# Reshaping a minibinder against an actinomycete oxidoreductase

The starting design was a 63-residue minibinder whose second helix lay against a deazaflavin-dependent oxidoreductase of the nitroreductase family, from Actinomycetes.

Target sequence: MKEYQANAGRVGGALTGMDLLLLTTTGARSGKPRTILTVYFPDHDRYLLVASNFGKPHHPGWYHNLVSTPEVTVQVGGEQFAAHAVVLDGAERDHAFDRVTARYPFYAAYQDGVTRTIPVVALTRTDQA

Starting binder: MSARERERARILRERVRTDRELRRILREVLRRNGFGDGAAAEMAENSNLDVVAVATYRTLQAL

Along helix 2, binder Val51 sat against the target's strand residues Leu20, Leu37, Thr38 and Val39, while Val54 met target Met18, Val39, Tyr104 and Phe106. Binder Asp50 hydrogen-bonded to target Ser52 and Tyr107, and Arg58 to the backbone of target Thr16. Helix 1 contributed less, including a salt bridge from Asp19 to target Lys56. All structures and outcomes here are computed predictions, with no measured affinity behind them.

## Step 1: Asp50Arg

Asp50Arg was predicted to be harmful. The helix 2 aspartate had bonded to target Ser52 and Tyr107, and with arginine the binder could not be placed reliably. A long, positive side chain probably could not replace a carboxylate as an acceptor for those hydroxyls.

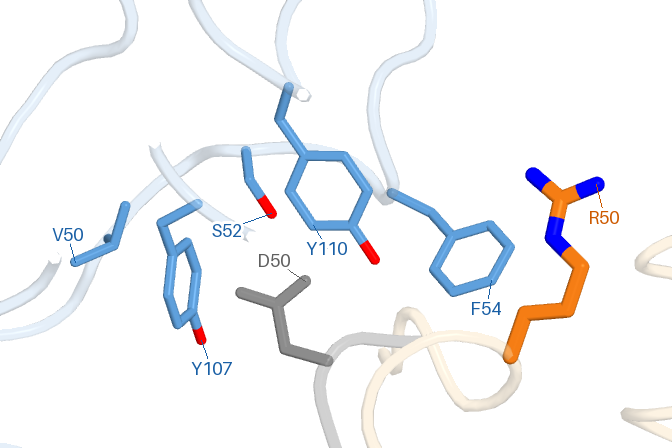
Asp50Arg laid onto the earlier pose near target Ser52 and Tyr107, with the old side chain gray, the new one orange and target residues blue. Only one of the repeated predictions is pictured each time, with dashes for its possible hydrogen bonds; the description keeps to bonds found in a majority of the models.

## Step 2: Arg17Leu, Asn48Pro and Arg58Pro

With Arg17Leu, Asn48Pro and Arg58Pro, the modelled interface deteriorated, and the pose became uncertain. Binder Arg17 had lacked a steady partner, but Asn48 had touched target Trp62, and Arg58 target Thr16 and Met18. Proline lacks a backbone amide hydrogen and may have disturbed helix 2, though no substitution was isolated.

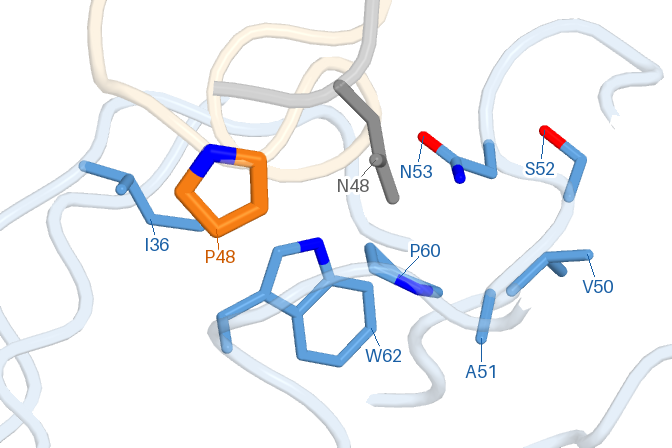
Asn48Pro laid onto the earlier pose near target Ile36, Asn53 and Trp62.

## Step 3: Val51Tyr

The predicted effect of Val51Tyr was negative. Valine had nestled against target Leu20 and Leu37 through Val39, whereas the variant had no dependable placement. The phenol ring was presumably too large for that recess.

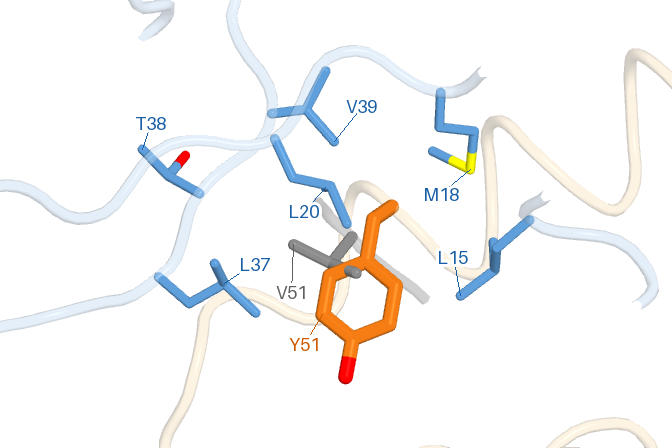
Val51Tyr among target Leu20, Leu37, Thr38 and Val39.

## Step 4: Asp19Trp, Leu22Tyr and Asp50Met

Together, Asp19Trp, Leu22Tyr and Asp50Met were predicted to be harmful. Binder Leu22 had made no lasting contact, but the other substitutions removed the carboxylates facing target Lys56, Ser52 and Tyr107. Losing these polar anchors may explain why no convincing pose emerged.

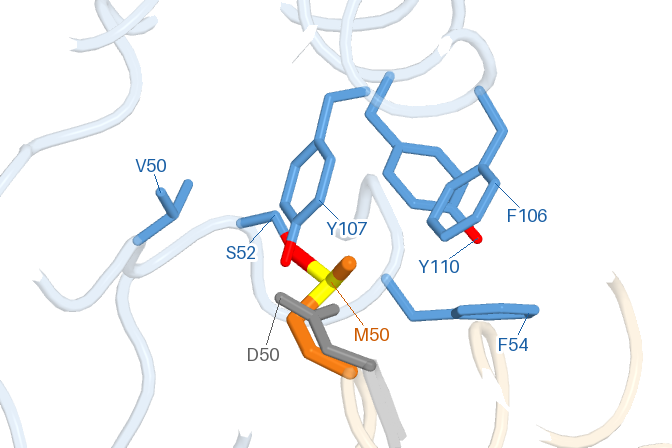
Asp50Met beside target Ser52, Phe54 and Tyr107.

## Step 5: Phe35Tyr, Tyr57Ile and Arg58Pro

Phe35Tyr, Tyr57Ile and Arg58Pro were predicted to be harmless as a group, but were not kept. Binder position 57 lost its contacts with target Tyr104 through Phe106, and position 58 also disengaged. In the shifted pose, the binder's loop residue Tyr35 reached target Asn7, Ala8 and Val11, bonding to the Ala8 backbone. Such gains may have offset the losses.

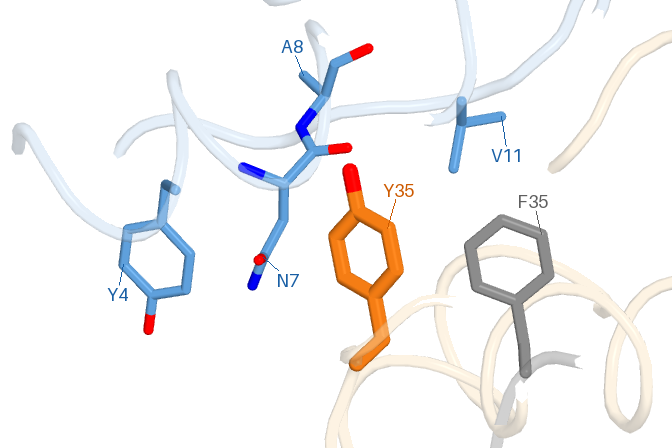
Phe35Tyr near target Asn7, Ala8 and Val11, with the old binder laid onto the new pose.

## Step 6: Phe35Tyr, Asn46Ile and Ala53Met

The modelled interface fared about the same with Phe35Tyr, Asn46Ile and Ala53Met. As the binder shifted, its Tyr35 touched target Val11, and the formerly marginal position 46 formed a main-chain hydrogen bond with target Leu37. Met53 kept alanine's target partners, Phe54 and Phe106. The added contacts brought no clear benefit, and the starting design remained the running best.

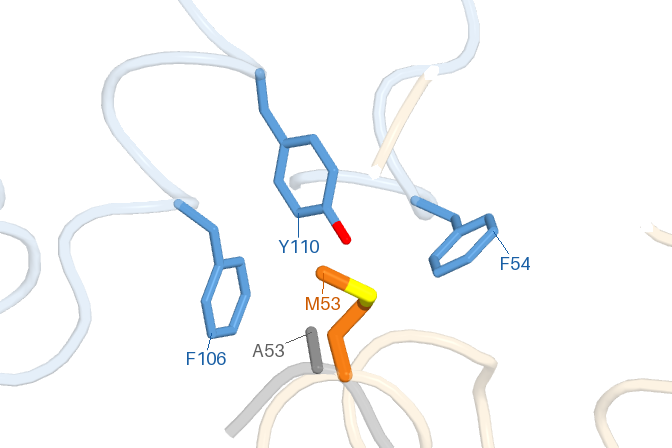
Ala53Met beside target Phe54, Phe106 and Tyr110.

## Step 7: Met43Asp, Asp50Glu and Ala53Arg

With Met43Asp, Asp50Glu and Ala53Arg, all in helix 2, the modelled interface improved greatly. The pose shifted, and binder position 43 left target Ile36 to hydrogen-bond with the backbone of Gly61 and Trp62, at a helix start where free amides would suit a carboxylate.

Binder Glu50 retained target Ser52 and Tyr107 and added a bond to the Phe54 backbone. Arg53 stayed against target Phe106 and bonded to Tyr110, which alanine's methyl could not do. Helix 1 also settled differently, bringing Leu22 onto target Leu15 and Ile25 onto target Leu37. The credit could not be divided, and all three substitutions entered the running best.

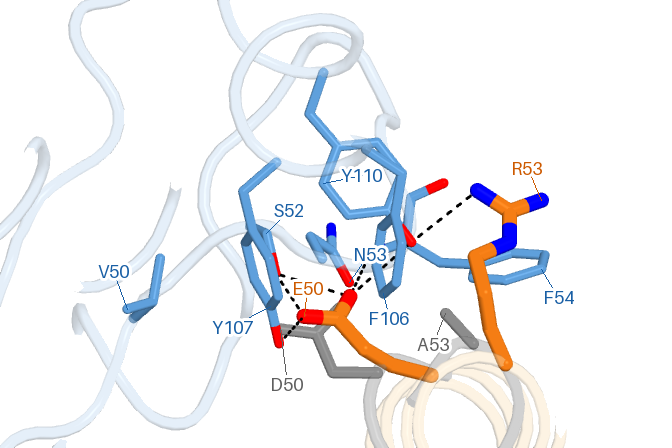
Asp50Glu and Ala53Arg among target Ser52, Phe54, Phe106, Tyr107 and Tyr110.

## Step 8: Arg32Tyr and Ala44Ile

Arg32Tyr with Ala44Ile had a strongly negative predicted effect. Both positions had contributed little, and now Tyr32 touched target Gly12 and Leu15 while Ile44 leaned on target Ile36. However, the binder moved, and its Leu22, Ile25 and Val29 lost their previous partners. The added bulk seems to have displaced helix 1.

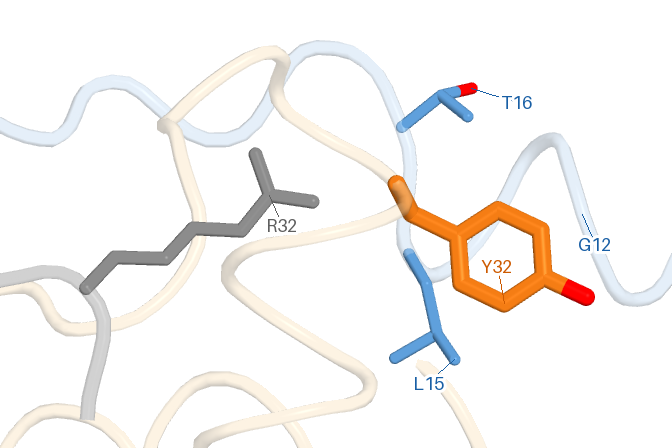
Arg32Tyr near target Gly12, Leu15 and Thr16, with the old binder laid onto the new pose.

## Step 9: Gly36Asp

The modelled interface deteriorated with Gly36Asp. Neither residue at this binder loop position engaged the target consistently, so contacts do not explain the result. The loop may have needed glycine's backbone freedom.

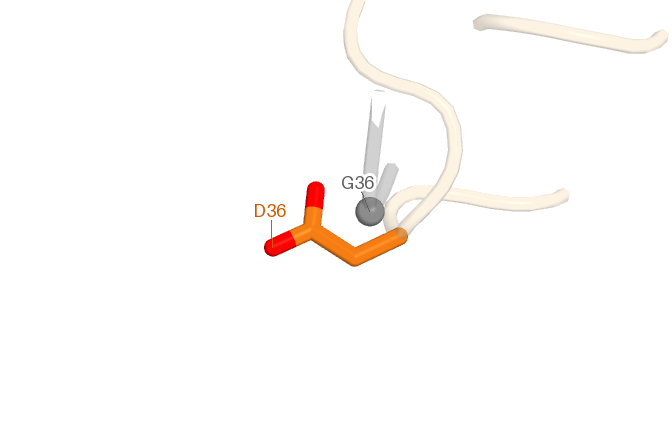
Gly36Asp, with no target residue close enough to be drawn.

## Step 10: Val51Phe

Val51Phe was predicted to be very harmful. Valine had fitted against target Leu20, Leu37 and Thr38, and phenylalanine left the binder without a reliable pose. Taken with Val51Tyr, this suggested that ring size was the problem, with or without a hydroxyl.

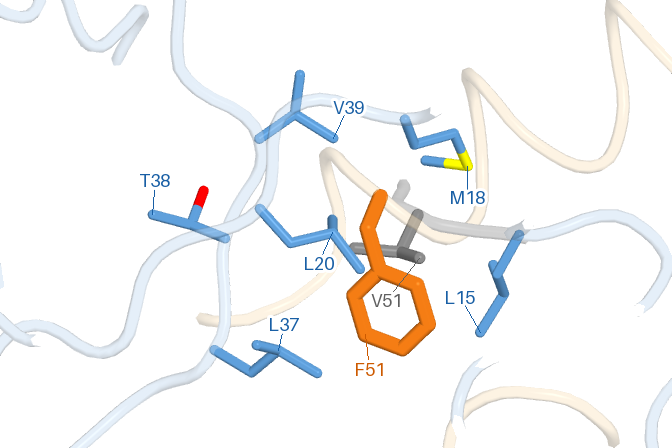
Val51Phe among target Leu20, Leu37, Thr38 and Val39.

## Step 11: Ser47Ala and Leu49Arg

Ser47Ala and Leu49Arg were predicted to be helpful, and both were carried forward. Binder position 47 still touched target Ile36, and position 49 target Phe54, although arginine put positive charge near target Lys56. The contacts offer no clear explanation. Alanine may have favored the helix and suited its nonpolar neighbor, but it was not tested alone.

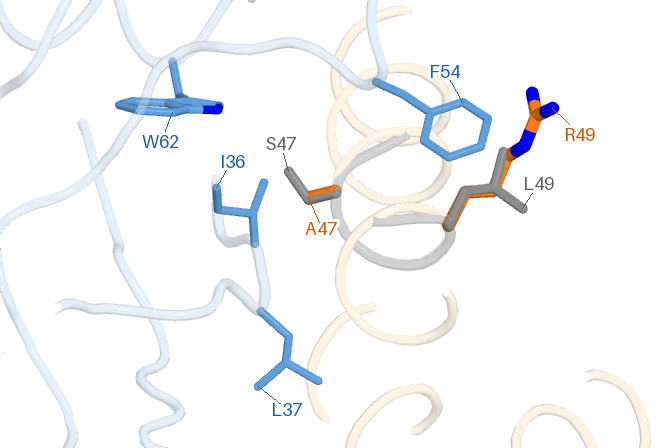
Ser47Ala and Leu49Arg near target Ile36, Phe54 and Trp62.

## Step 12: Ala9Arg and Arg58Pro

After Ala9Arg and Arg58Pro, the modelled interface deteriorated sharply. Binder position 9 had no steady partner either way. Arg58 had hydrogen-bonded to the target's Gly17 backbone and Tyr104 while lying along Met18, and proline kept none of this. That loss is the likelier cause, although the same proline had been tolerated in step 5, with other substitutions and a different pose.

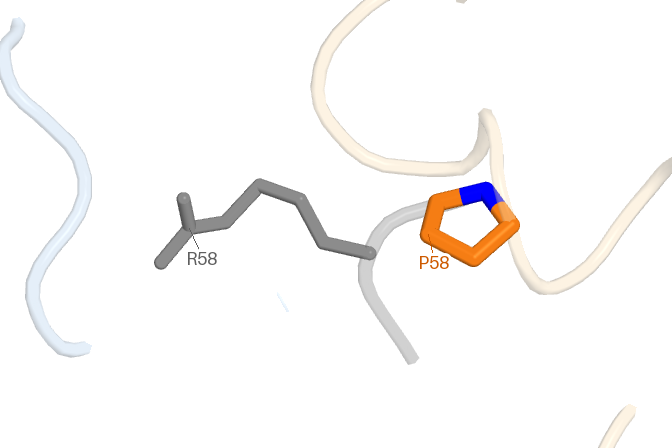
Arg58Pro with the old binder laid onto the new pose and no target residue near enough to be drawn.

## Step 13: Glu50Asp, Ala55Val and Arg58Ala

The predicted effect of Glu50Asp, Ala55Val and Arg58Ala was strongly negative, and no trustworthy pose resulted. Binder position 50 kept its carboxylate, but valine added bulk where Ala55 had met target Met18, and Ala58 lacked arginine's hydrogen-bonding group. Crowding or lost bonds could have contributed.

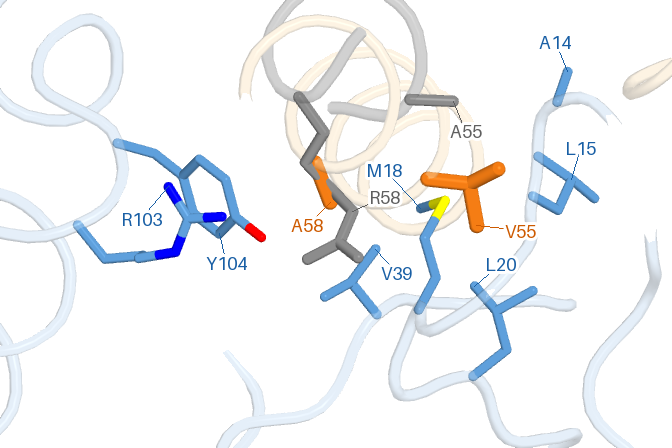
Arg58Ala and Ala55Val laid onto the earlier pose near target Met18, Arg103 and Tyr104.

## Step 14: Asp43Ala, Glu50Tyr and Arg58Glu

Combining Asp43Ala, Glu50Tyr and Arg58Glu was predicted to be severely harmful. It replaced the side chains bonding near target Gly61, Ser52 and Gly17, respectively, and the binder's placement became uncertain. Any attraction between binder Glu58 and target Arg103 apparently could not compensate.

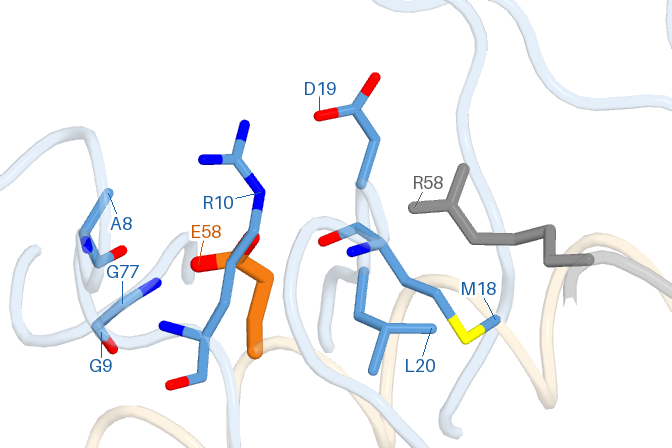
Arg58Glu laid onto the earlier pose, with target Arg10, Met18, Asp19 and Leu20.

## Step 15: Asp19Glu and Arg53Ala

Asp19Glu and Arg53Ala made the modelled interface deteriorate markedly. Binder Asp19 had by now bonded to the backbone of target Ala14, a link that glutamate lost. Ala53 still touched target Phe106 but no longer reached Tyr110. Either loss might have mattered.

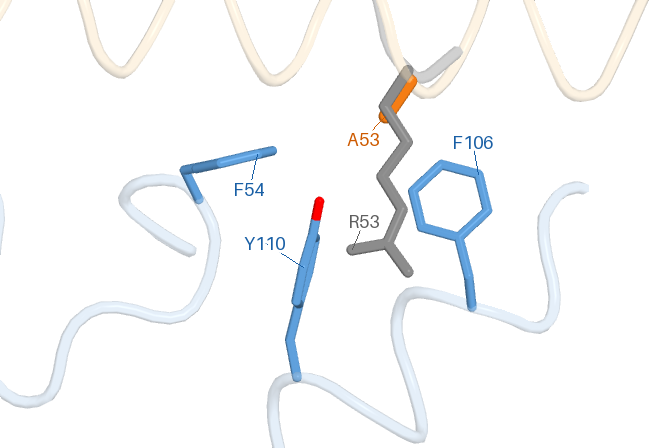
Arg53Ala beside target Phe54, Phe106 and Tyr110.

## Step 16: Glu50Asp

On its own, Glu50Asp had a positive predicted effect and joined the running best. The shorter acid kept its bonds to target Ser52 and the Phe54 backbone, and exchanged Tyr107 for Tyr110 as a hydrogen-bond partner. Binder Asp43 also gained packing against target Pro60 and Trp62, so aspartate may have seated helix 2 more snugly. This pointed toward the other substitutions as the trouble in step 13.

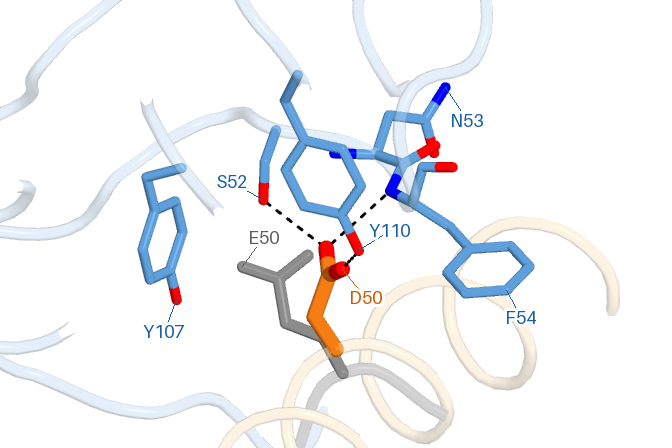
Glu50Asp among target Ser52, Phe54, Tyr107 and Tyr110.

## Step 17: Asp50Glu and Arg58Asn

With Asp50Glu and Arg58Asn, the modelled interface deteriorated. Binder Glu50 bonded to target Tyr107 again but missed the Phe54 backbone. Asn58 bonded to target Tyr104 but lost arginine's contacts with Gly17 and Met18. Reversing step 16 might alone account for the decline, leaving asparagine's share unclear.

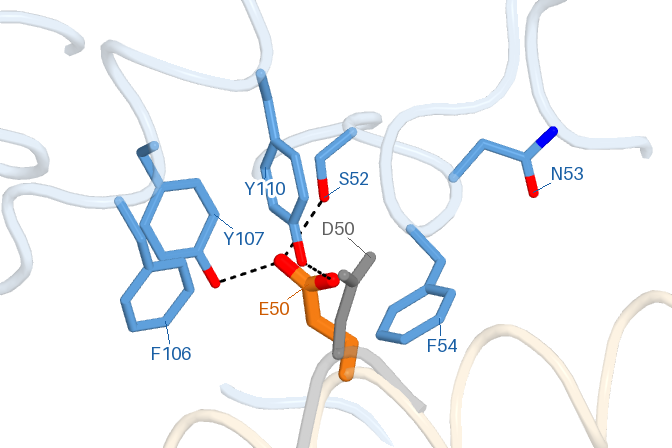
Asp50Glu among target Ser52, Phe54, Tyr107 and Tyr110.

## The overall best design

The design from step 16 was the best overall, with a confidently predicted interface greatly improved over the start. It carried Met43Asp, Ser47Ala, Leu49Arg and Ala53Arg, with position 50 back at aspartate.

Final binder: MSARERERARILRERVRTDRELRRILREVLRRNGFGDGAAAEDAENANRDVVRVATYRTLQAL

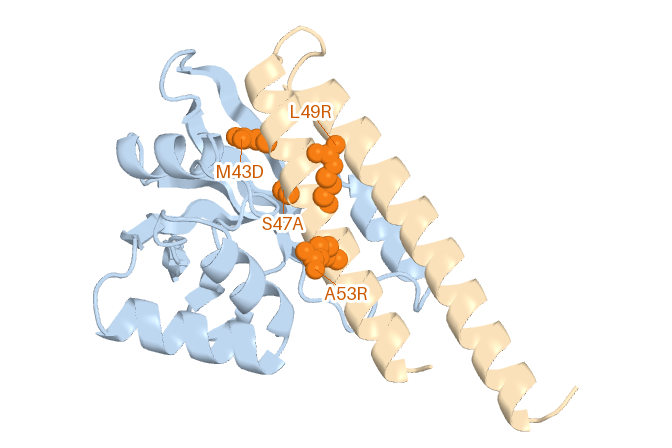
The final complex, with the target pale blue, the binder pale orange and side chains that differ from the start as orange spheres.

## What this target wants from a binder

The predictions favor a helix with a compact nonpolar center and polar anchors around it. Binder Val51, Val54 and Ala55 cover the target's Met18, Leu20 and Val39 patch, with Tyr57 against target Tyr104 and Pro105. From helix 1, Leu22, Ile25 and Val29 add nonpolar support.

Binder position 50 is best served by an acid facing target Ser52, preferably aspartate in the final setting. The predictions also favor Asp43 at the target's Gly61 and Trp62 backbone, Arg53 reaching target Tyr110, Arg58 spanning target Gly17 and Tyr104, and Ala47 with Arg49, although these were tested only in combinations. They argue against aromatic rings at binder position 51 and losing the acid at 50 or the loop glycine at 36, and less certainly against prolines in helix 2 or added bulk at 32 and 44.